The target is the tail assembly protein from Phobosvirus: MTDNLEGVKVTVSDARAAGFCAAGMVKYLKDRGLSYRTLRDEGFDAAHLASFGDANFDKAVEVAVARTTAAQGADQ

The starting binder is a nanobody, numbered sequentially along its chain: QVQLQESGGGLVQAGGSLRLSCAASGSTSSISLMGWYRQAPGKEREFVAGISRFGATYYADSVKGRFTISRDNDTVYLQMNSLKPEDTAVYYCAAFELSVRRVRVVNSYWGQGTQVTVSS

The two are predicted to dock like this:
């Protein structure tokens, strides 16, 4: 089951809402094998980002899931 | 378990304002998103506005610039300005528990709804 949220992307806006500062985000991502450019231009797959088990990534995933849930409406 | 109680609905003339409130009670610590949905007669329920527990806000295009969602503790407010007859609907408060691990909604809770009627 895809849990109705297959393809959820975590965007740079989601990360900011979750409390990431722009100044630290580039290095934080790079240290974990990820690129700020990818976040800015495409977003990260939420399931992939959640797989890190990283507390800060988890906050960003939660924001992205909340945004996607809001967009889906009452179908939830 | 979470209970939601809406208030603040009513009858108002076009161009007027109303403020809806939604008080959440019970096991509220797991709520990741609260928001407002509306349903007009003969139409499907649609999203209006939402606010995450981190403070991010979301709005339907039809209400942007006119409606403002906010939160104070476990109570969520919807300030509705410049109301139009097409805003007439039953407004429902909703709350969602999300799972980061499963990247999905795991529970949803709904109020009984409050009528908003905007006359010409």
């Amino acid at each position: 089951m895809t849990d109705n949220l297959e393809g959820v992307k975590v965007t740079v806006s989601d990360a900011r809402a979750a409390g990431f500062c722009a100044a630290g985000m580039v290095k934080y991502l790079k240290d974990r094998g990820l690129s700020y450019r990818t976040l800015r231009d495409e977003g990260f797959d939420a399931a992939h980002l959640a797989s890190f088990g990283d507390a800060n990534f988890d906050k960003a995933v939660e924001v992205a899931v909340a945004r996607t849930t809001a967009a889906q409406g009452a179908d939830q | 378990q979470v209970q939601l109680q809406e208030s603040g609905g009513g009858l108002v003339q076009a161009g007027g304002s109303l403020r809806l409130s939604c008080a959440a009670s019970g096991s509220t610590s797991s709520i990741s998103l609260m928001g407002w949905y509306r349903q007009a007669p003969g139409k499907e329920r649609e999203f209006v506005a939402g606010i995450s527990r981190f403070g991010a806000t979301y709005y339907a295009d039809s209400v942007k610039g006119r409606f403002t969602i906010s939160r104070d503790n476990d109570t969520v407010y919807l300030q509705m300005n410049s109301l139009k007859p097409e805003d007439t609907a039953v407004y429902y408060c909703a709350a969602f528990e999300l799972s980061v691990r499963r990247v999905r909604v795991v529970n949803s809770y709904w109020g009984q709804g409050t009528q908003v009627t905007v006359s010409s």

All structures and changes in binding come from a computational model that assesses predicted interfaces, and none is measured.

The first candidate combines F54Y, L98E and R104H. Binder F54 in CDR2 rests against target K59, E62 and V63. In CDR3, L98 touches target V65 and A66, and R104 forms a salt bridge with target D3. Introduced into the starting design, the swaps produce a large loss in predicted binding. No reliable pose emerges. Burying a charge at position 98 is a plausible cause, though the three effects cannot be separated.

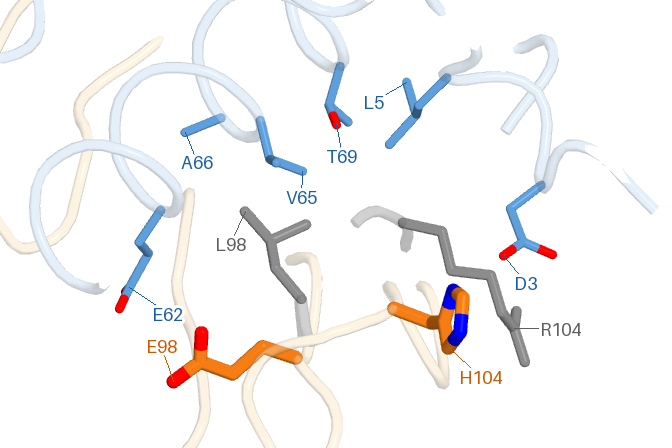
R104H and L98E are overlaid on the earlier pose near target D3, V65 and A66, with old side chains gray, new ones orange and target residues blue. Here and below, any dashes link polar atoms that lie close in one sampled model; some don't hold up in repeat predictions, and the text doesn't count them.

R104P alone replaces the binder arginine paired with target D3. In comparison to the running best, still the starting design, this candidate shows a loss of predicted affinity. Its placement is uncertain. Proline removes the charge and constrains the backbone, which may distort CDR3.

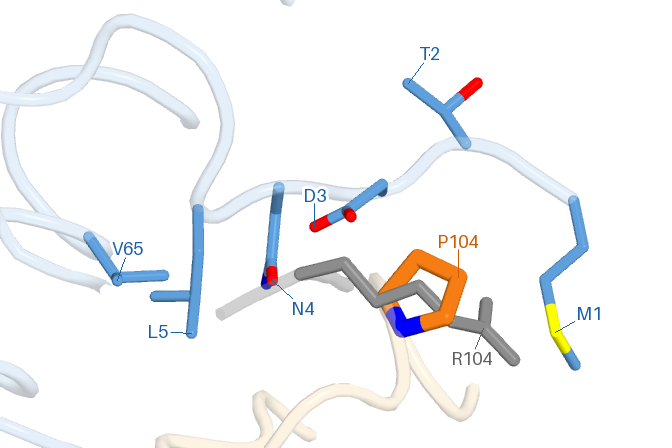
R104P is shown beside target residues M1 to L5.

The next candidate carries S52N, V103L and N107S. Binder S52 grazes target A66, V103 sits against target V8, A46 and A47, and N107 has no consistent partner. Applied to the running best, the swaps are predicted to favor binding, and all are carried forward. N52 brushes target V63 and A66, L103 contacts target A46 and A47, and S107 remains unengaged. These small differences do not explain the gain.

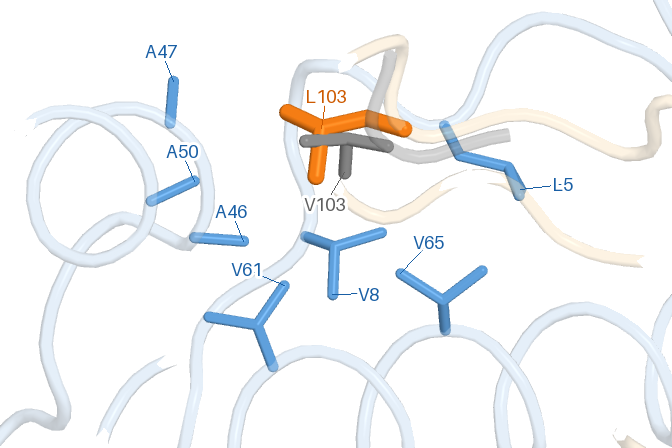
V103L is shown with target L5, V8, A46 and A47.

F54I changes the binder ring that lies against target K59, E62 and V63. Benchmarked against the running best, the variant ranks far lower for predicted binding. I54 touches target A18 instead. Binder Y58 gains contact with target A66, while S32 loses target E62. A short, branched side chain probably cannot cover the long lysine and glutamate side chains as a flat ring does.

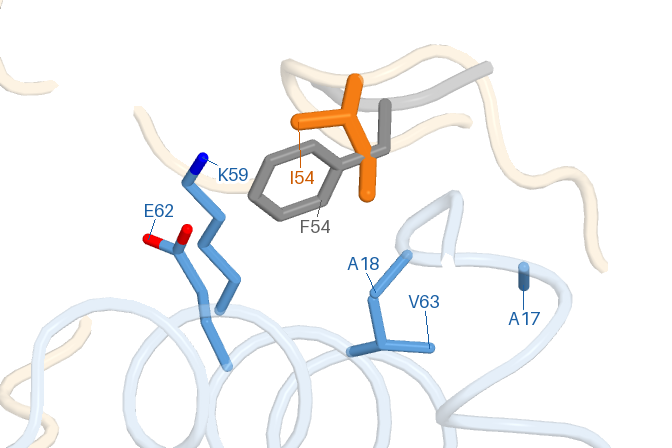
F54I is shown with target A18, K59, E62 and V63.

L98E, now on its own, replaces the binder leucine touching target V65 and A66. With this swap, modelled binding weakens sharply. The binder cannot be placed reliably, probably because a carboxylate would have to shed water against a nonpolar helix face with no compensating charge. This swap could suffice to explain the first candidate's loss.

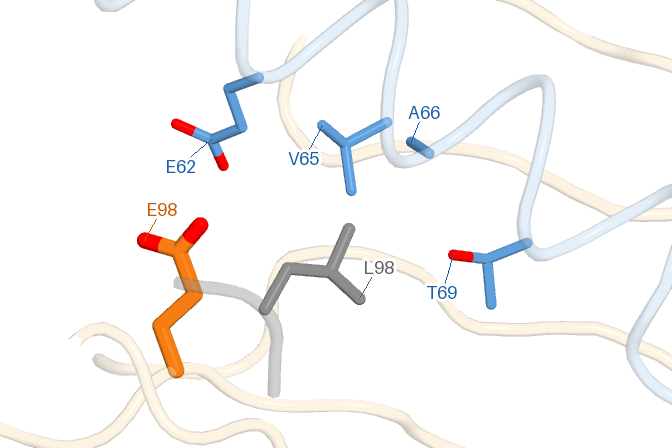
L98E is overlaid on the earlier pose near target V65, A66 and T69.

F54W, F96G and V100L come together. Binder F54 contacts target K59, E62 and V63, F96 meets target T69, and V100 lies against target D58, V61 and E62. Introduced into the running best, they produce a large drop in predicted binding. W54 hydrogen-bonds to target E62 and L100 keeps the valine's partners, but G96 makes no lasting contact, and binder L33 loses target T69 and A70. Removing the ring at 96 may loosen this patch, although either enlarged side chain could also contribute.

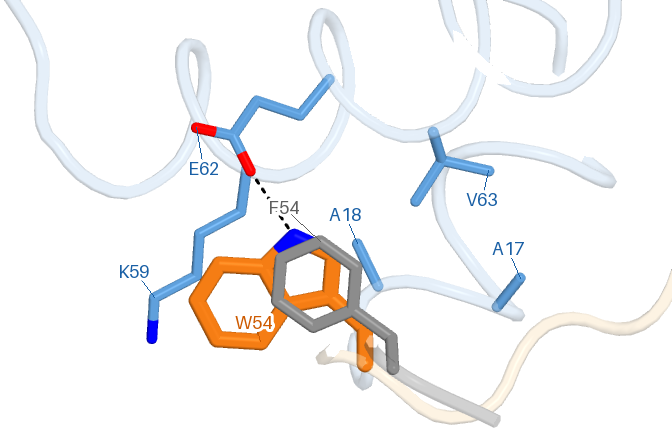
F54W is shown with target K59, E62 and V63.

F54Y alone adds a hydroxyl to the binder ring beside target K59, E62 and V63. In comparison to the running best, this candidate shows a gain in predicted affinity, and the swap is kept. Y54 stays against target K59 and E62 and hydrogen-bonds to the latter. Binder Y37 and Y58 gain hydrogen bonds to the backbone of target A70 and V63, respectively, while binder A56 meets target V63 and S32 eases off target E62. The benefit may owe more to this overall reseating than to the hydroxyl's own bond.

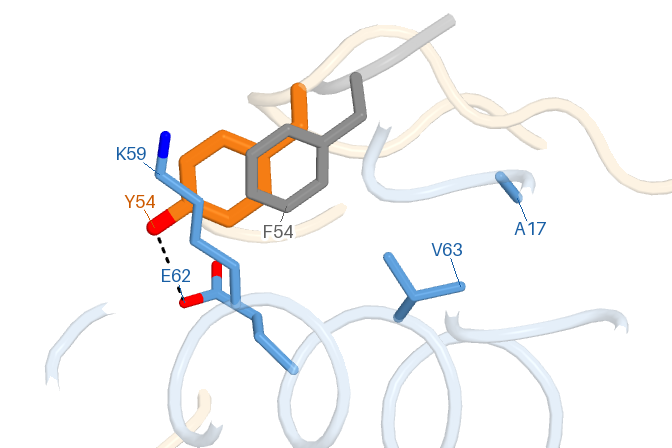
F54Y is shown with target A17, K59, E62 and V63.

Another candidate combines S32E, L33R and L98A. In the binder's CDR1, S32 grazes target E62 and L33 covers target A66, T69 and A70, while L98 now touches target V65, A66 and T69. Applied to the running best, the swaps are predicted to strongly disfavor binding. No dependable pose results. Possible causes are an acid near target E62, a charge against the alanines and a cavity at position 98.

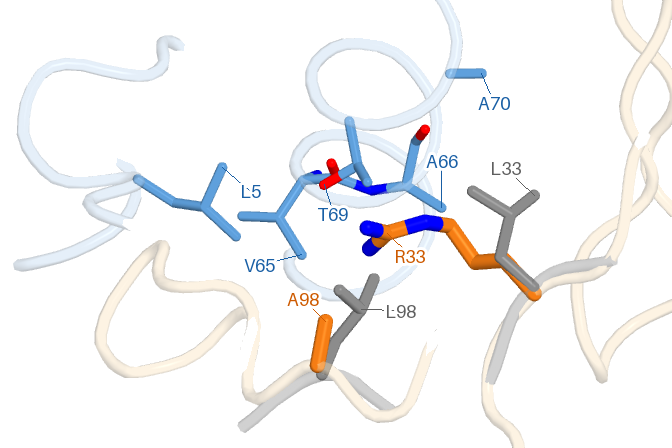
L33R and L98A are overlaid on the earlier pose near target V65, A66, T69 and A70.

V105I enlarges a binder CDR3 residue that touches target D3, L5 and T69 and shares a backbone hydrogen bond with that aspartate. Benchmarked against the running best, the variant ranks about equally for predicted binding and is not adopted. I105 keeps these contacts and also reaches target M1. Both β-branched residues seem to support the backbone pairing, and touching a probably mobile chain end appears to add little.

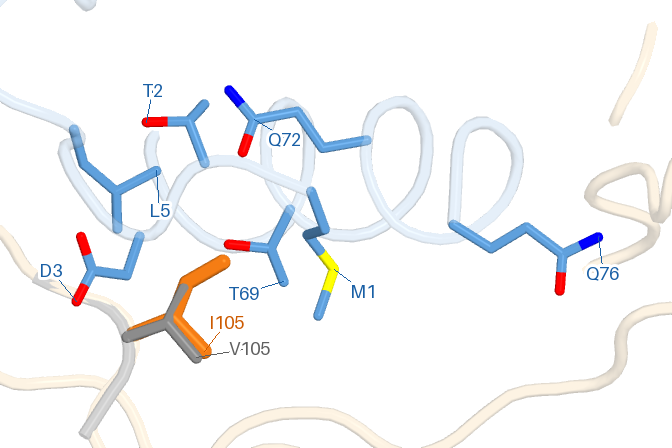
V105I is shown with target M1, D3, L5 and T69.

L33Y puts a ring in place of the binder leucine covering target A66, T69 and A70. With this swap, computed binding weakens greatly. Y33 retains the alanines, but both it and binder L98 lose target T69. Binder Y37 also loses its bond to target A70, and A56 leaves target V63. The ring is probably too bulky to let the helix sit close.

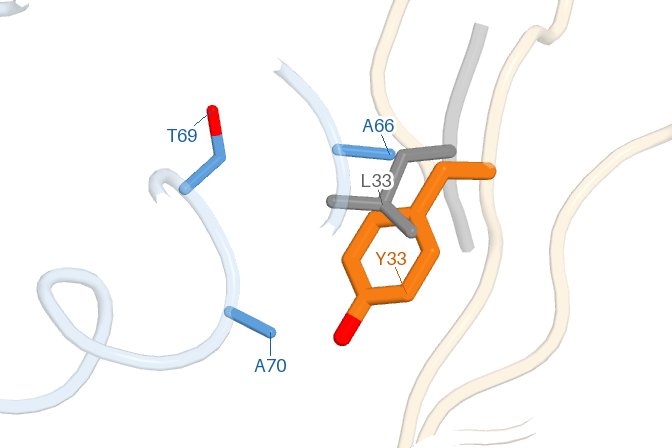
L33Y is shown with target A66, T69 and A70.

I31V, V100I and S108V follow. Of the original binder residues, only V100 consistently touches the target, at D58, V61 and E62. Introduced into the running best, the swaps produce a gain in predicted binding, and all are retained. I100 has the same partners, V31 and V108 make no stable contact, and binder F96 gains target G73. Isoleucine may fill the space along the helix more fully, but indirect effects of the other swaps cannot be excluded.

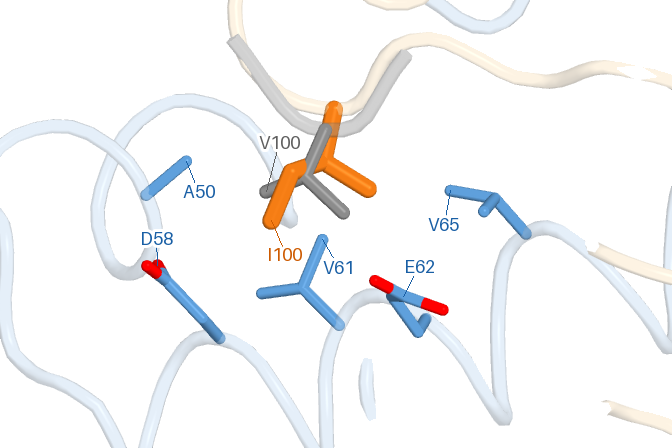
V100I is shown with target D58, V61, E62 and V65.

The next candidate carries L33K, L98F and R104K. The two binder leucines together cover target V65, A66, T69 and A70, while R104 now only brushes target D3 and L5. In comparison to the running best, it shows a large loss of predicted affinity. The model finds no convincing arrangement. Charge at 33 or extra bulk at 98 seems a likelier cause than the conservative swap at 104.

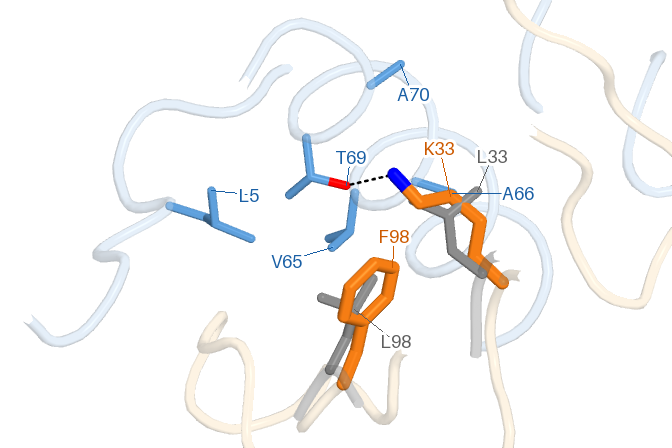
L98F and L33K are shown with target V65, A66, T69 and A70.

N52L, Y54G and L103V are tested jointly. Binder N52 lightly touches target E62, V63 and A66, and Y54 engages target K59 and E62. L103 contacts target L5, E6, A46 and A47 and pairs with the backbone of target L5. Applied to the running best, the swaps heavily disfavor modelled binding. L52 meets its neighbors more firmly, but G54 disengages, and V103 gives up target L5 and E6 for V8. Despite some new contacts elsewhere, binder R53 loses its salt bridge to target E62, and L33 and Y37 lose their links to target A70. Removal of the ring is a likely contributor, consistent with F54I.

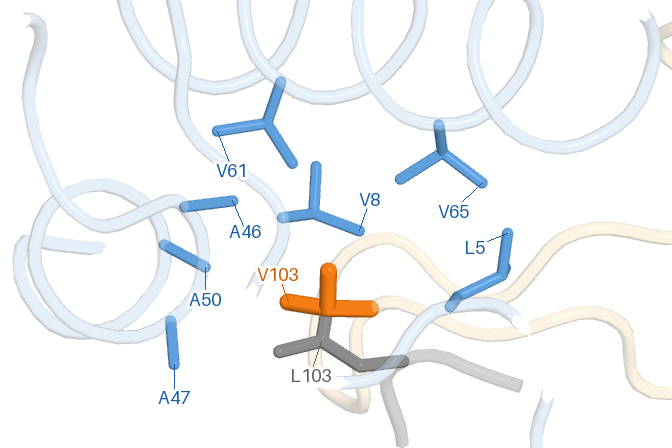
L103V is shown with target L5, V8, A46 and A47.

L33F, Y54W and R104K alter the binder leucine on target A66, T69 and A70, the tyrosine on target K59 and E62, and the arginine skimming target D3 and L5. Benchmarked against the running best, the variant ranks far lower for predicted binding. W54 and K104 preserve the earlier contacts and binder W110 gains target Q76, but F33 loses target T69. The resemblance to L33Y suggests that the ring at 33 is at least partly responsible.

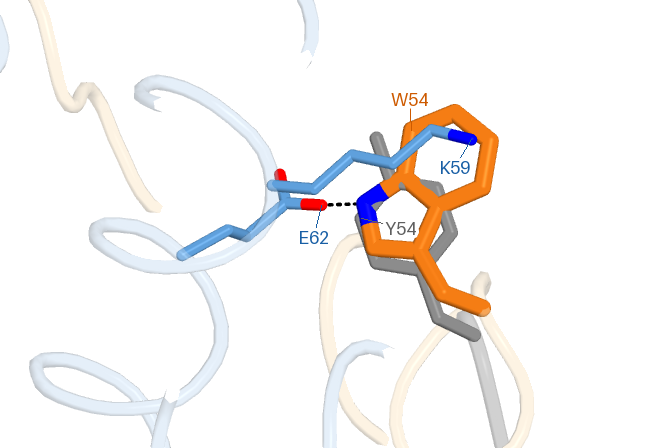
Y54W is shown with target K59 and E62.

Y54F removes the hydroxyl that bonds to target E62 from the binder ring lying on target K59 and E62. With this swap, predicted binding holds roughly steady, and tyrosine stays. F54 touches both residues without the hydrogen bond. In this background the ring appears to matter more than the hydroxyl, so the earlier advantage of tyrosine may depend on context.

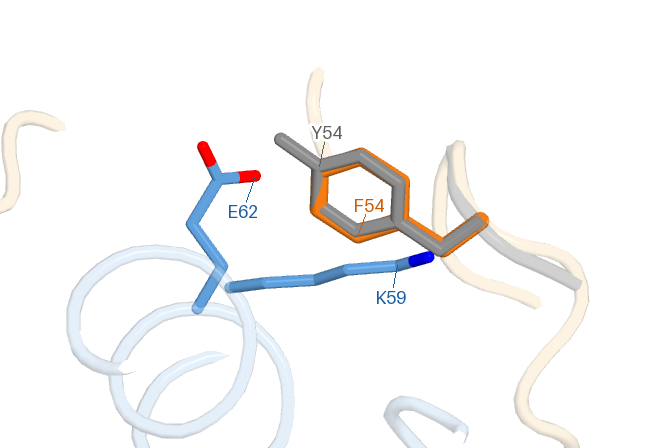
Y54F is shown with target K59 and E62.

A further candidate combines N52Y, L98T and R101W. Binder N52 grazes target E62, V63 and A66, and L98 covers target V65, A66 and T69. R101 forms a salt bridge with target D58 and a hydrogen bond to the backbone of target A50. Introduced into the running best, the swaps produce a large loss in predicted binding. The pose is unresolved, leaving crowding at 52, reduced nonpolar surface at 98 and the missing charge at 101 as possible causes.

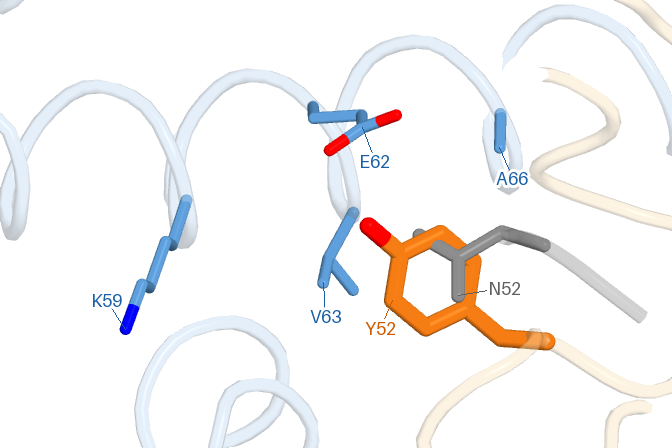
N52Y is shown with target K59, E62, V63 and A66.

The overall best design carries I31V, S52N, F54Y, V100I, V103L, N107S and S108V, and ranks far above the start for predicted binding, with a confidently modelled interface: QVQLQESGGGLVQAGGSLRLSCAASGSTSSVSLMGWYRQAPGKEREFVAGINRYGATYYADSVKGRFTISRDNDTVYLQMNSLKPEDTAVYYCAAFELSIRRLRVVSVYWGQGTQVTVSS

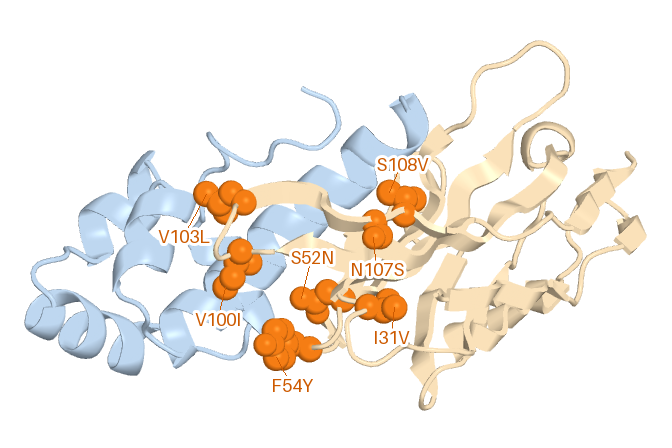
The whole complex is shown with the target pale blue, the binder pale orange and side chains that differ from the start as orange spheres.

The predictions favor a binder that fits closely along the target helix from D58 to A74. Leucines at binder positions 33 and 98 suit the largely nonpolar face formed by target V65, A66, T69 and A70, flanked by binder aromatics Y37, F47, Y58 and F96. Position 54 is best served by tyrosine or phenylalanine against target K59 and E62. Aliphatic residues suit positions 100, 103 and 105, with the latter two pairing their backbones with target L5 and D3. Binder R53 and R101 complement target E62 and D58, although neither is tested alone. The single swaps argue against tyrosine at 33, isoleucine at 54, glutamate at 98 and proline at 104. Less directly, the combined swaps argue against a charge or phenylalanine at 33, other replacements for leucine at 98, and glycine at 54 or 96.